Mutating a minibinder against an adenine methyltransferase

The surface that the binder covered on this adenine methyltransferase from Micrococcales was made mostly of loops. They displayed a patch of hydrophobic side chains, including methionine, proline, leucine and valine, among charged residues from the same loops and from nearby helices.

The target sequence was: MTGLLLSGIAPQPPSTDERYTPRWLFDVLGEMFDLDPASPVNGGDCVPALVKYTVVDDGLTQPWHGFVWCNPPFSNATPWADRFMDHGYGLWLGPVANAAWFNELANVADRIWLMRDFAFTHPTHAGKRSSMPLALVALGDRAAAAIDRAGSRTGRAAGVVVTRATEAAS

The starting minibinder, 82 residues long, was: MMERLSRLERHLEELIRKHKEKKKAYSGVKWFVQFAKKQLSLGEMTPEEIEREFKRGLKLMAEAYGLSEEEVKEFLKMVNGE

Here is the predicted structure of the unmutated complex.
């Protein structure tokens, strides 16, 4: 952030480029993705996705295919959440938010992993714990199974796996 | 299949060093190989499943990143044991 005063001379990438998802998370999920549409420009090596779009590609406007990993800029989550819900097949990583987009996403989720003590990684620095509560949100059976698997492999120390109430309001 | 995946991984590491302009494409293939090795060692994917998913993934990457037909064929042969 401090160097951004000089960035008025040159463009800077979105502020999320310092927050890379740690490899252990993907190890316990046991999945690989077809697409990461909101991949950081310099940190794309951390996500096991075949195709990655960055801000240069403008992933919201690109075709989305297959099993998606979506970790969008947290400051502009609504259009990404809308796109993700429209796609309906993948895993979302983002903050637990007092916002309409989160309520909508949680309302349609097949599984949610409420994560505890999650620490993003950085290529050259020690990991940093998130100051925000984070959740993984699953849409579709494959993503839900990945969350269940991750929860089973890590136990309650890493977080709590939840789902919508199974009791329909019928 | 583990030996074939390990050979392809080393090949991709060399390609990444030699061809910086294709790093995104080769890194995607390398990610698949690392994932497949882990799934195979855990007994969570069969070699047949790995071959099928690799073929599908290479088509996506070729479309997105412009892998040549020769590269796609080479990588498929290395995984399929041909």

All structures and changes in binding described here came from computation, and none was measured in a laboratory. The binder met the target mainly through its second and third helices. Each trial made one mutation in the running best, initially the starting design, and was judged against it.

Trial 1 made K38Y in the binder's second helix, where Lys38 formed a salt bridge with the target's Asp27. The variant ranked lower and was set aside. It could not be placed reliably on the target, so its contacts were unknown, but a neutral tyrosine presumably gave up the attraction to the aspartate.

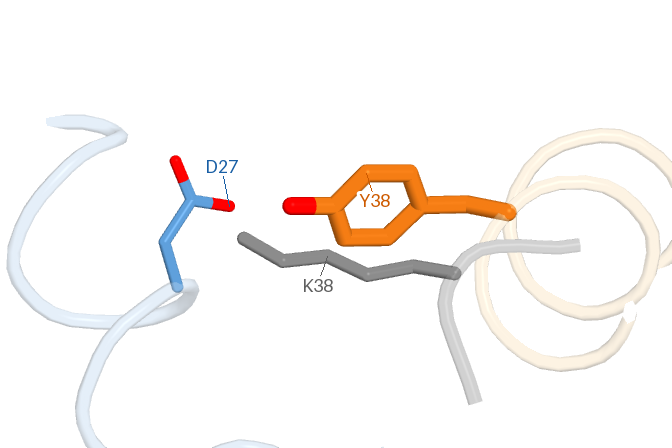
K38Y is shown near target Asp27, with the old side chain in gray, the new one in orange and the target residue in blue. Dashes in these pictures mark polar contacts in a single prediction; only those that persist from model to model count as bonds in the text.

Trial 2 replaced the same lysine, the partner of target Asp27, with glutamine (K38Q). This was predicted to weaken binding, and the binder's position was again uncertain. Glutamine can donate hydrogen bonds but has no charge, which suggested that polarity alone was a poor substitute for an ion pair.

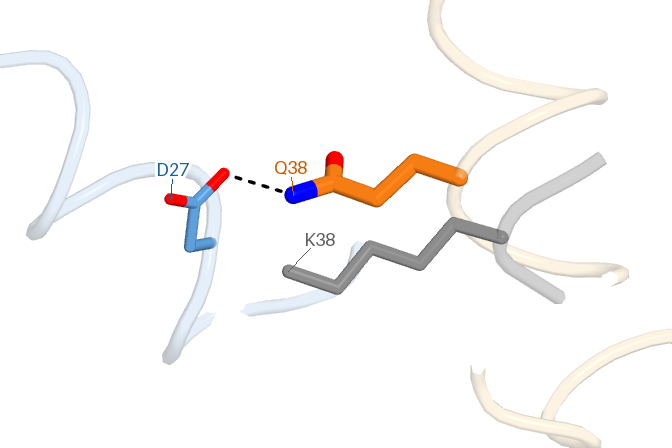
K38Q is shown beside the target's Asp27.

Trial 3 introduced K24W earlier in the second helix, where Lys24 only grazed the target's Lys52 and Asp57. Predicted affinity was far lower, and the starting design remained the running best. No dependable arrangement of the complex emerged. The rigid indole may have been too bulky for this site, or the positive charge near Asp57 may have mattered.

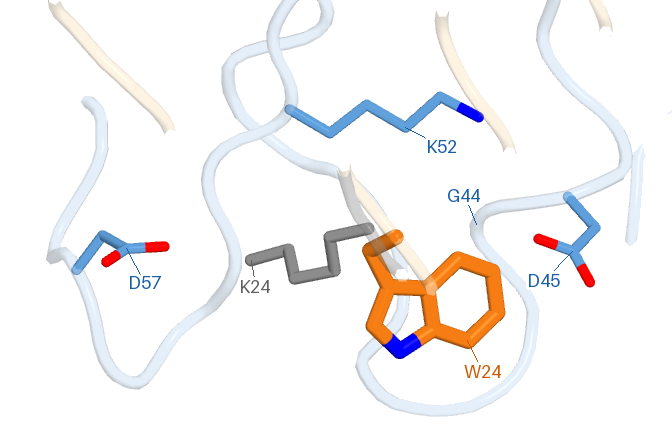
K24W is laid onto the earlier design's pose, with target Gly44, Asp45, Lys52 and Asp57.

Trial 4 made M61I in the third helix, where Met61 rested against the target's Leu50. The mutation was predicted to strengthen binding greatly and was carried forward. Ile61 still touched Leu50, which now also met the binder's Phe32, while a salt bridge between binder Glu44 and target Arg153 was lost. The shorter, branched and less flexible isoleucine may have let both helices settle around the leucine.

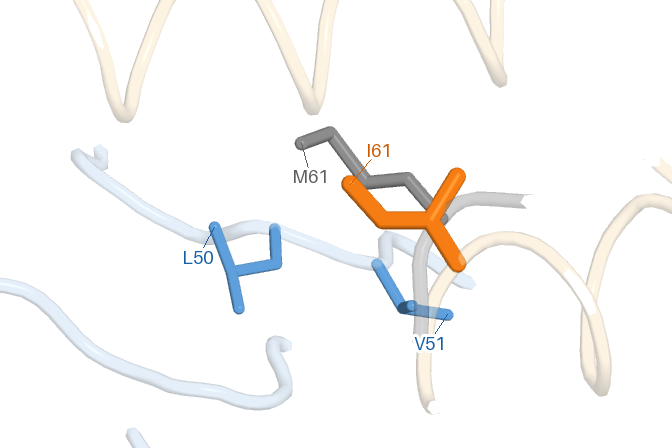
M61I is shown with the target's Leu50 and Val51.

Trial 5 shortened the neighboring binder residue with L60A. Leu60 had lain against the target's Asp34. The variant ranked far lower, so leucine stayed. Its placement was too uncertain to reveal contacts, but a lone methyl group probably left a gap where the larger side chain had covered the target.

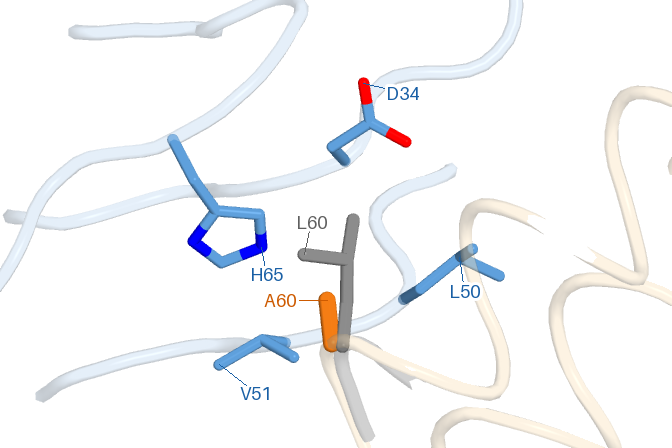
L60A is shown among target Asp34, Leu50, Val51 and His65.

Trial 6 made Q39S in the second helix, where Gln39 brushed the target's Gly30. Predicted affinity was about the same, and the mutation was not kept. Serine made no consistent contact with the target, suggesting that the glutamine had contributed little.

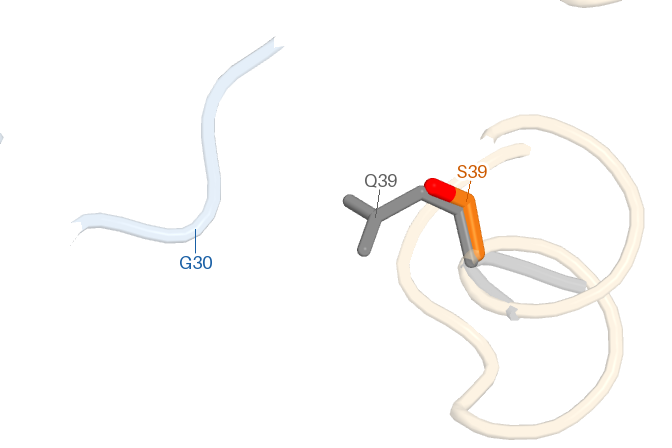
Q39S is shown near the target's Gly30.

Trial 7 tested F32V in the same helix, where the ring of Phe32 packed against the target's Met32 and Leu50. It was predicted to diminish binding sharply and was dropped. Valine kept both partners, and binder Leu60 gained a contact with target His65, so the contacts alone did not explain the result. The smaller side chain may have reached the same residues while burying much less of their surface.

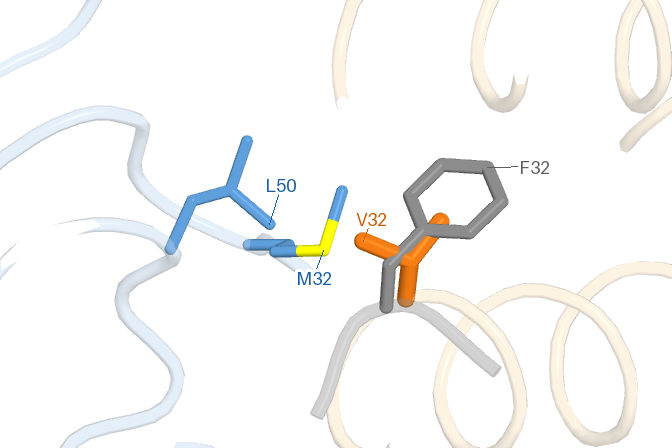
F32V is shown with target Met32 and Leu50.

Trial 8 exchanged one aromatic residue for another with W31H. In the running best, Trp31 lay along the target's Cys46, Val47 and Pro48. The two designs ranked about equally, and tryptophan was retained. Histidine touched only Pro48, which hinted that a ring against the proline supplied most of what this position offered.

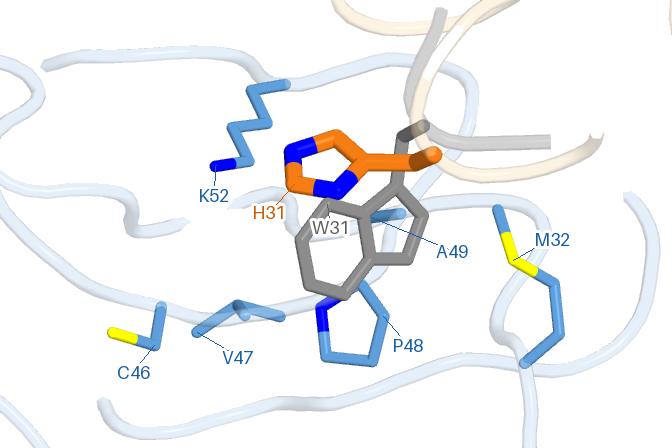
W31H is shown with target Met32, Cys46, Val47, Pro48, Ala49 and Lys52.

Trial 9 returned to the third helix with I61W, replacing the isoleucine that sat on target Leu50. Predicted affinity fell steeply, so Ile61 stayed. The variant had no trustworthy binding geometry. Since methionine, isoleucine and tryptophan are all hydrophobic, their differences probably reflected shape, with the compact isoleucine best suited to a restricted space.

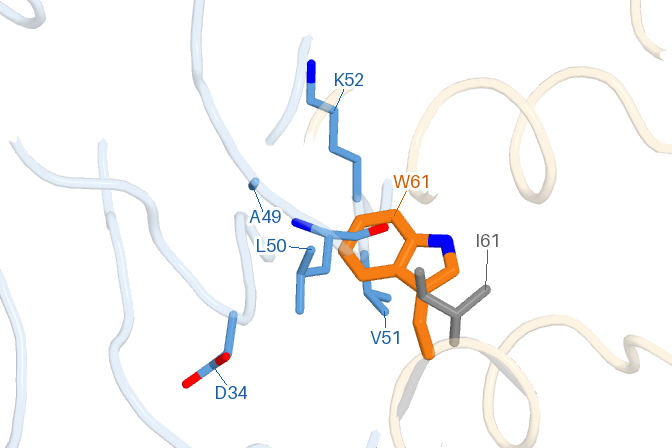
I61W is laid onto the earlier design's pose, with target Asp34, Ala49, Leu50, Val51 and Lys52.

Trial 10 made G57A one helical turn away, where the binder's Gly57 scarcely reached target Leu50. The variant ranked higher and became the running best. The added methyl group packed against Leu50, plausibly burying more of that side chain. Alanine also favors a helix more than glycine does, so a steadier backbone may have contributed.

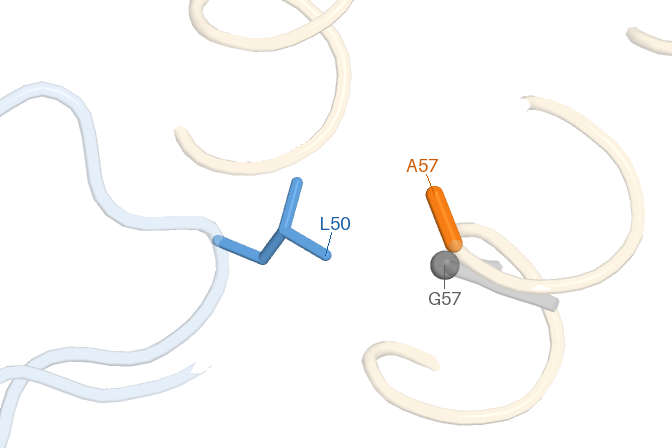
G57A is shown next to the target's Leu50.

Trial 11 made A64V farther along the third helix, where Ala64 touched the target's Val51. This was predicted to boost binding, and it joined M61I and G57A in the running best. Val64 kept the contact with Val51, and binder Leu60 now packed against target Leu50 and Val51 as well. The larger side chain seemed to draw the hydrophobic cluster together.

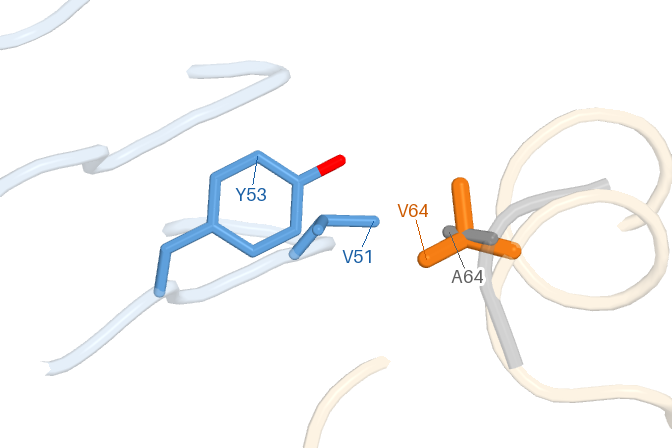
A64V is shown with target Val51 and Tyr53.

Trial 12 made K38S at the binder lysine that still paired with target Asp27. Predicted affinity was lower, and the lysine was kept. The short, neutral serine found no lasting partner on the target. Tyrosine, glutamine and serine differ widely in size, so the loss of charge was the simplest explanation for their shared outcome.

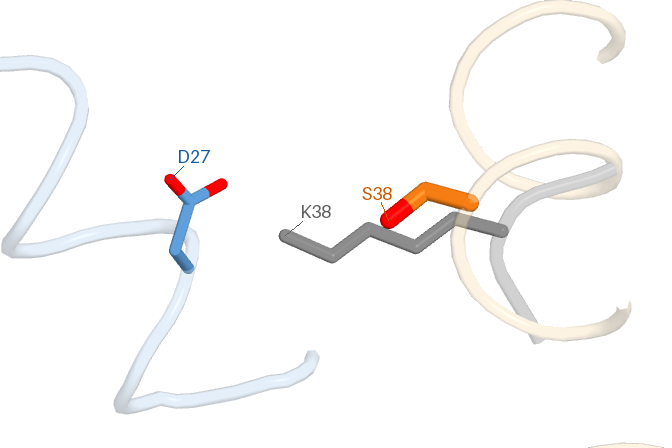
K38S is shown opposite the target's Asp27.

Trial 13 placed G28T in the second helix, where Gly28 made only glancing contact with the target's Met32, Ala49 and Leu50. The variant ranked far lower and was discarded. Its position on the target could not be established. Glycine may have allowed the helix to approach the loops closely, leaving no room for a branched side chain with a polar hydroxyl.

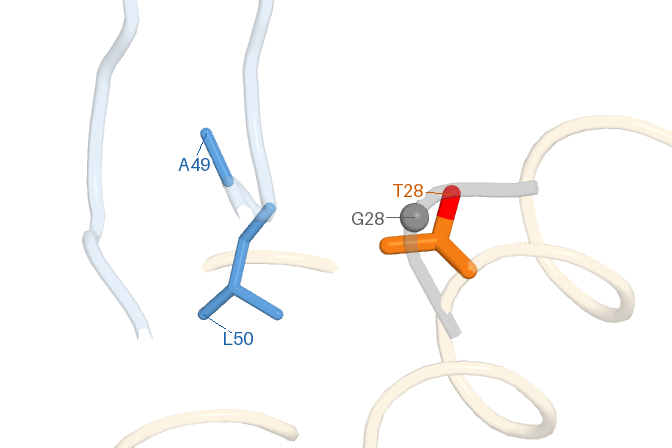
G28T is shown beside target Ala49 and Leu50.

Trial 14 exchanged isomers with L60I. By then the binder's Leu60 touched target Asp34, Leu50, Val51 and His65. Predicted binding was essentially unchanged, and the running best kept its leucine. Isoleucine held on to Asp34 and Leu50 only, and binder Phe32 lost its contact with target Met32. Set beside the alanine result, this suggested that hydrophobic bulk mattered more here than exact branching.

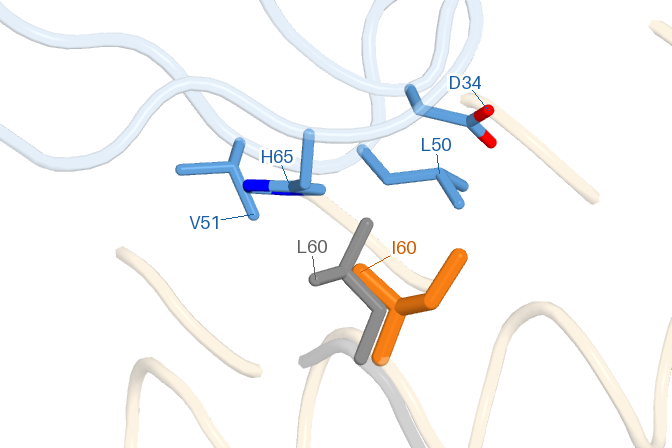
L60I is shown among target Asp34, Leu50, Val51 and His65.

Trial 15 made Y65K in the third helix, where Tyr65 leaned on the target's Val51 and formed a hydrogen bond to the backbone of its Lys52. The mutation was predicted to weaken binding and was not adopted. The new lysine still touched Val51, but the hydrogen bond disappeared, as did the contact between binder Phe32 and target Met32. A flexible chain apparently replaced only part of what the ring and its hydroxyl had provided.

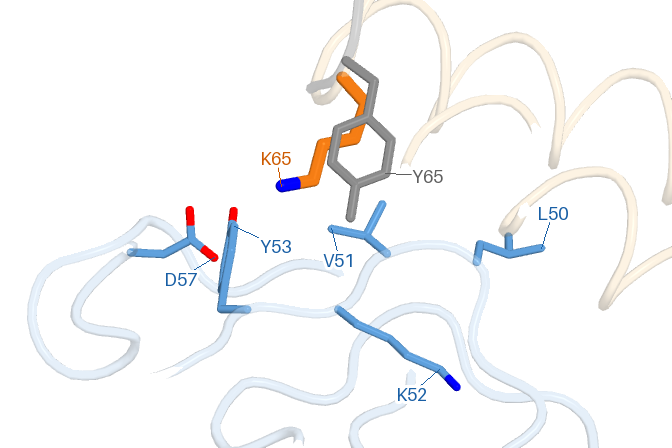
Y65K is shown with target Leu50, Val51, Lys52, Tyr53 and Asp57.

The best design overall was the one from trial 11, carrying G57A, M61I and A64V. It ranked far higher than the start, and its interface was predicted with confidence.

Its sequence was: MMERLSRLERHLEELIRKHKEKKKAYSGVKWFVQFAKKQLSLGEMTPEEIEREFKRALKLIAEVYGLSEEEVKEFLKMVNGE

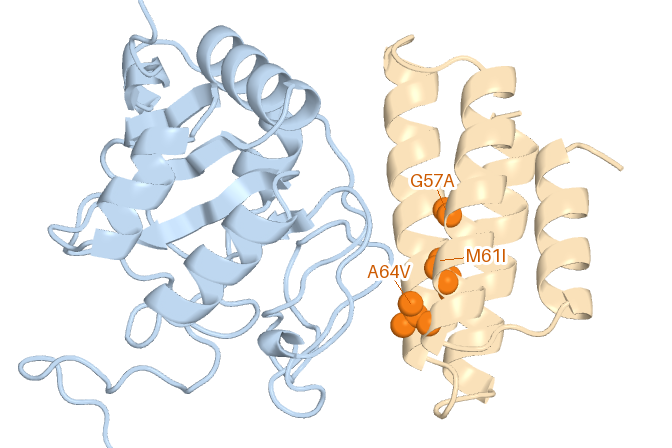
The whole final complex is shown with the target in pale blue, the binder in pale orange and the side chains that differ from the start as orange spheres.

Taken together, the predictions favored a closely fitted hydrophobic surface over the target's Leu50 and Val51. On the binder's third helix, this meant alanine at 57, leucine or isoleucine at 60, isoleucine at 61 and valine at 64, with Tyr65 adding a hydrogen bond to the target's backbone. On the second helix, they favored the large ring of Phe32 against target Met32 and Leu50, and accepted either tryptophan or histidine at 31 against target Pro48. Binder Phe35 covered target Gly30, Glu31 and Met32, although its contribution was never tested.

Around this patch, the predictions favored a positive charge at binder position 38, facing target Asp27. The final model also paired binder Lys24 with target Asp57, and the untested binder Arg56 with target Asp34, though close to the like charge of target Arg142. The changes to avoid were tryptophan at binder position 24 or 61, threonine in place of Gly28, smaller side chains at 32 or 60, a neutral residue at 38 and lysine at 65. Modest additions of hydrophobic bulk beside the target's Leu50 and Val51 raised predicted affinity, but apparently only where there was room to receive them.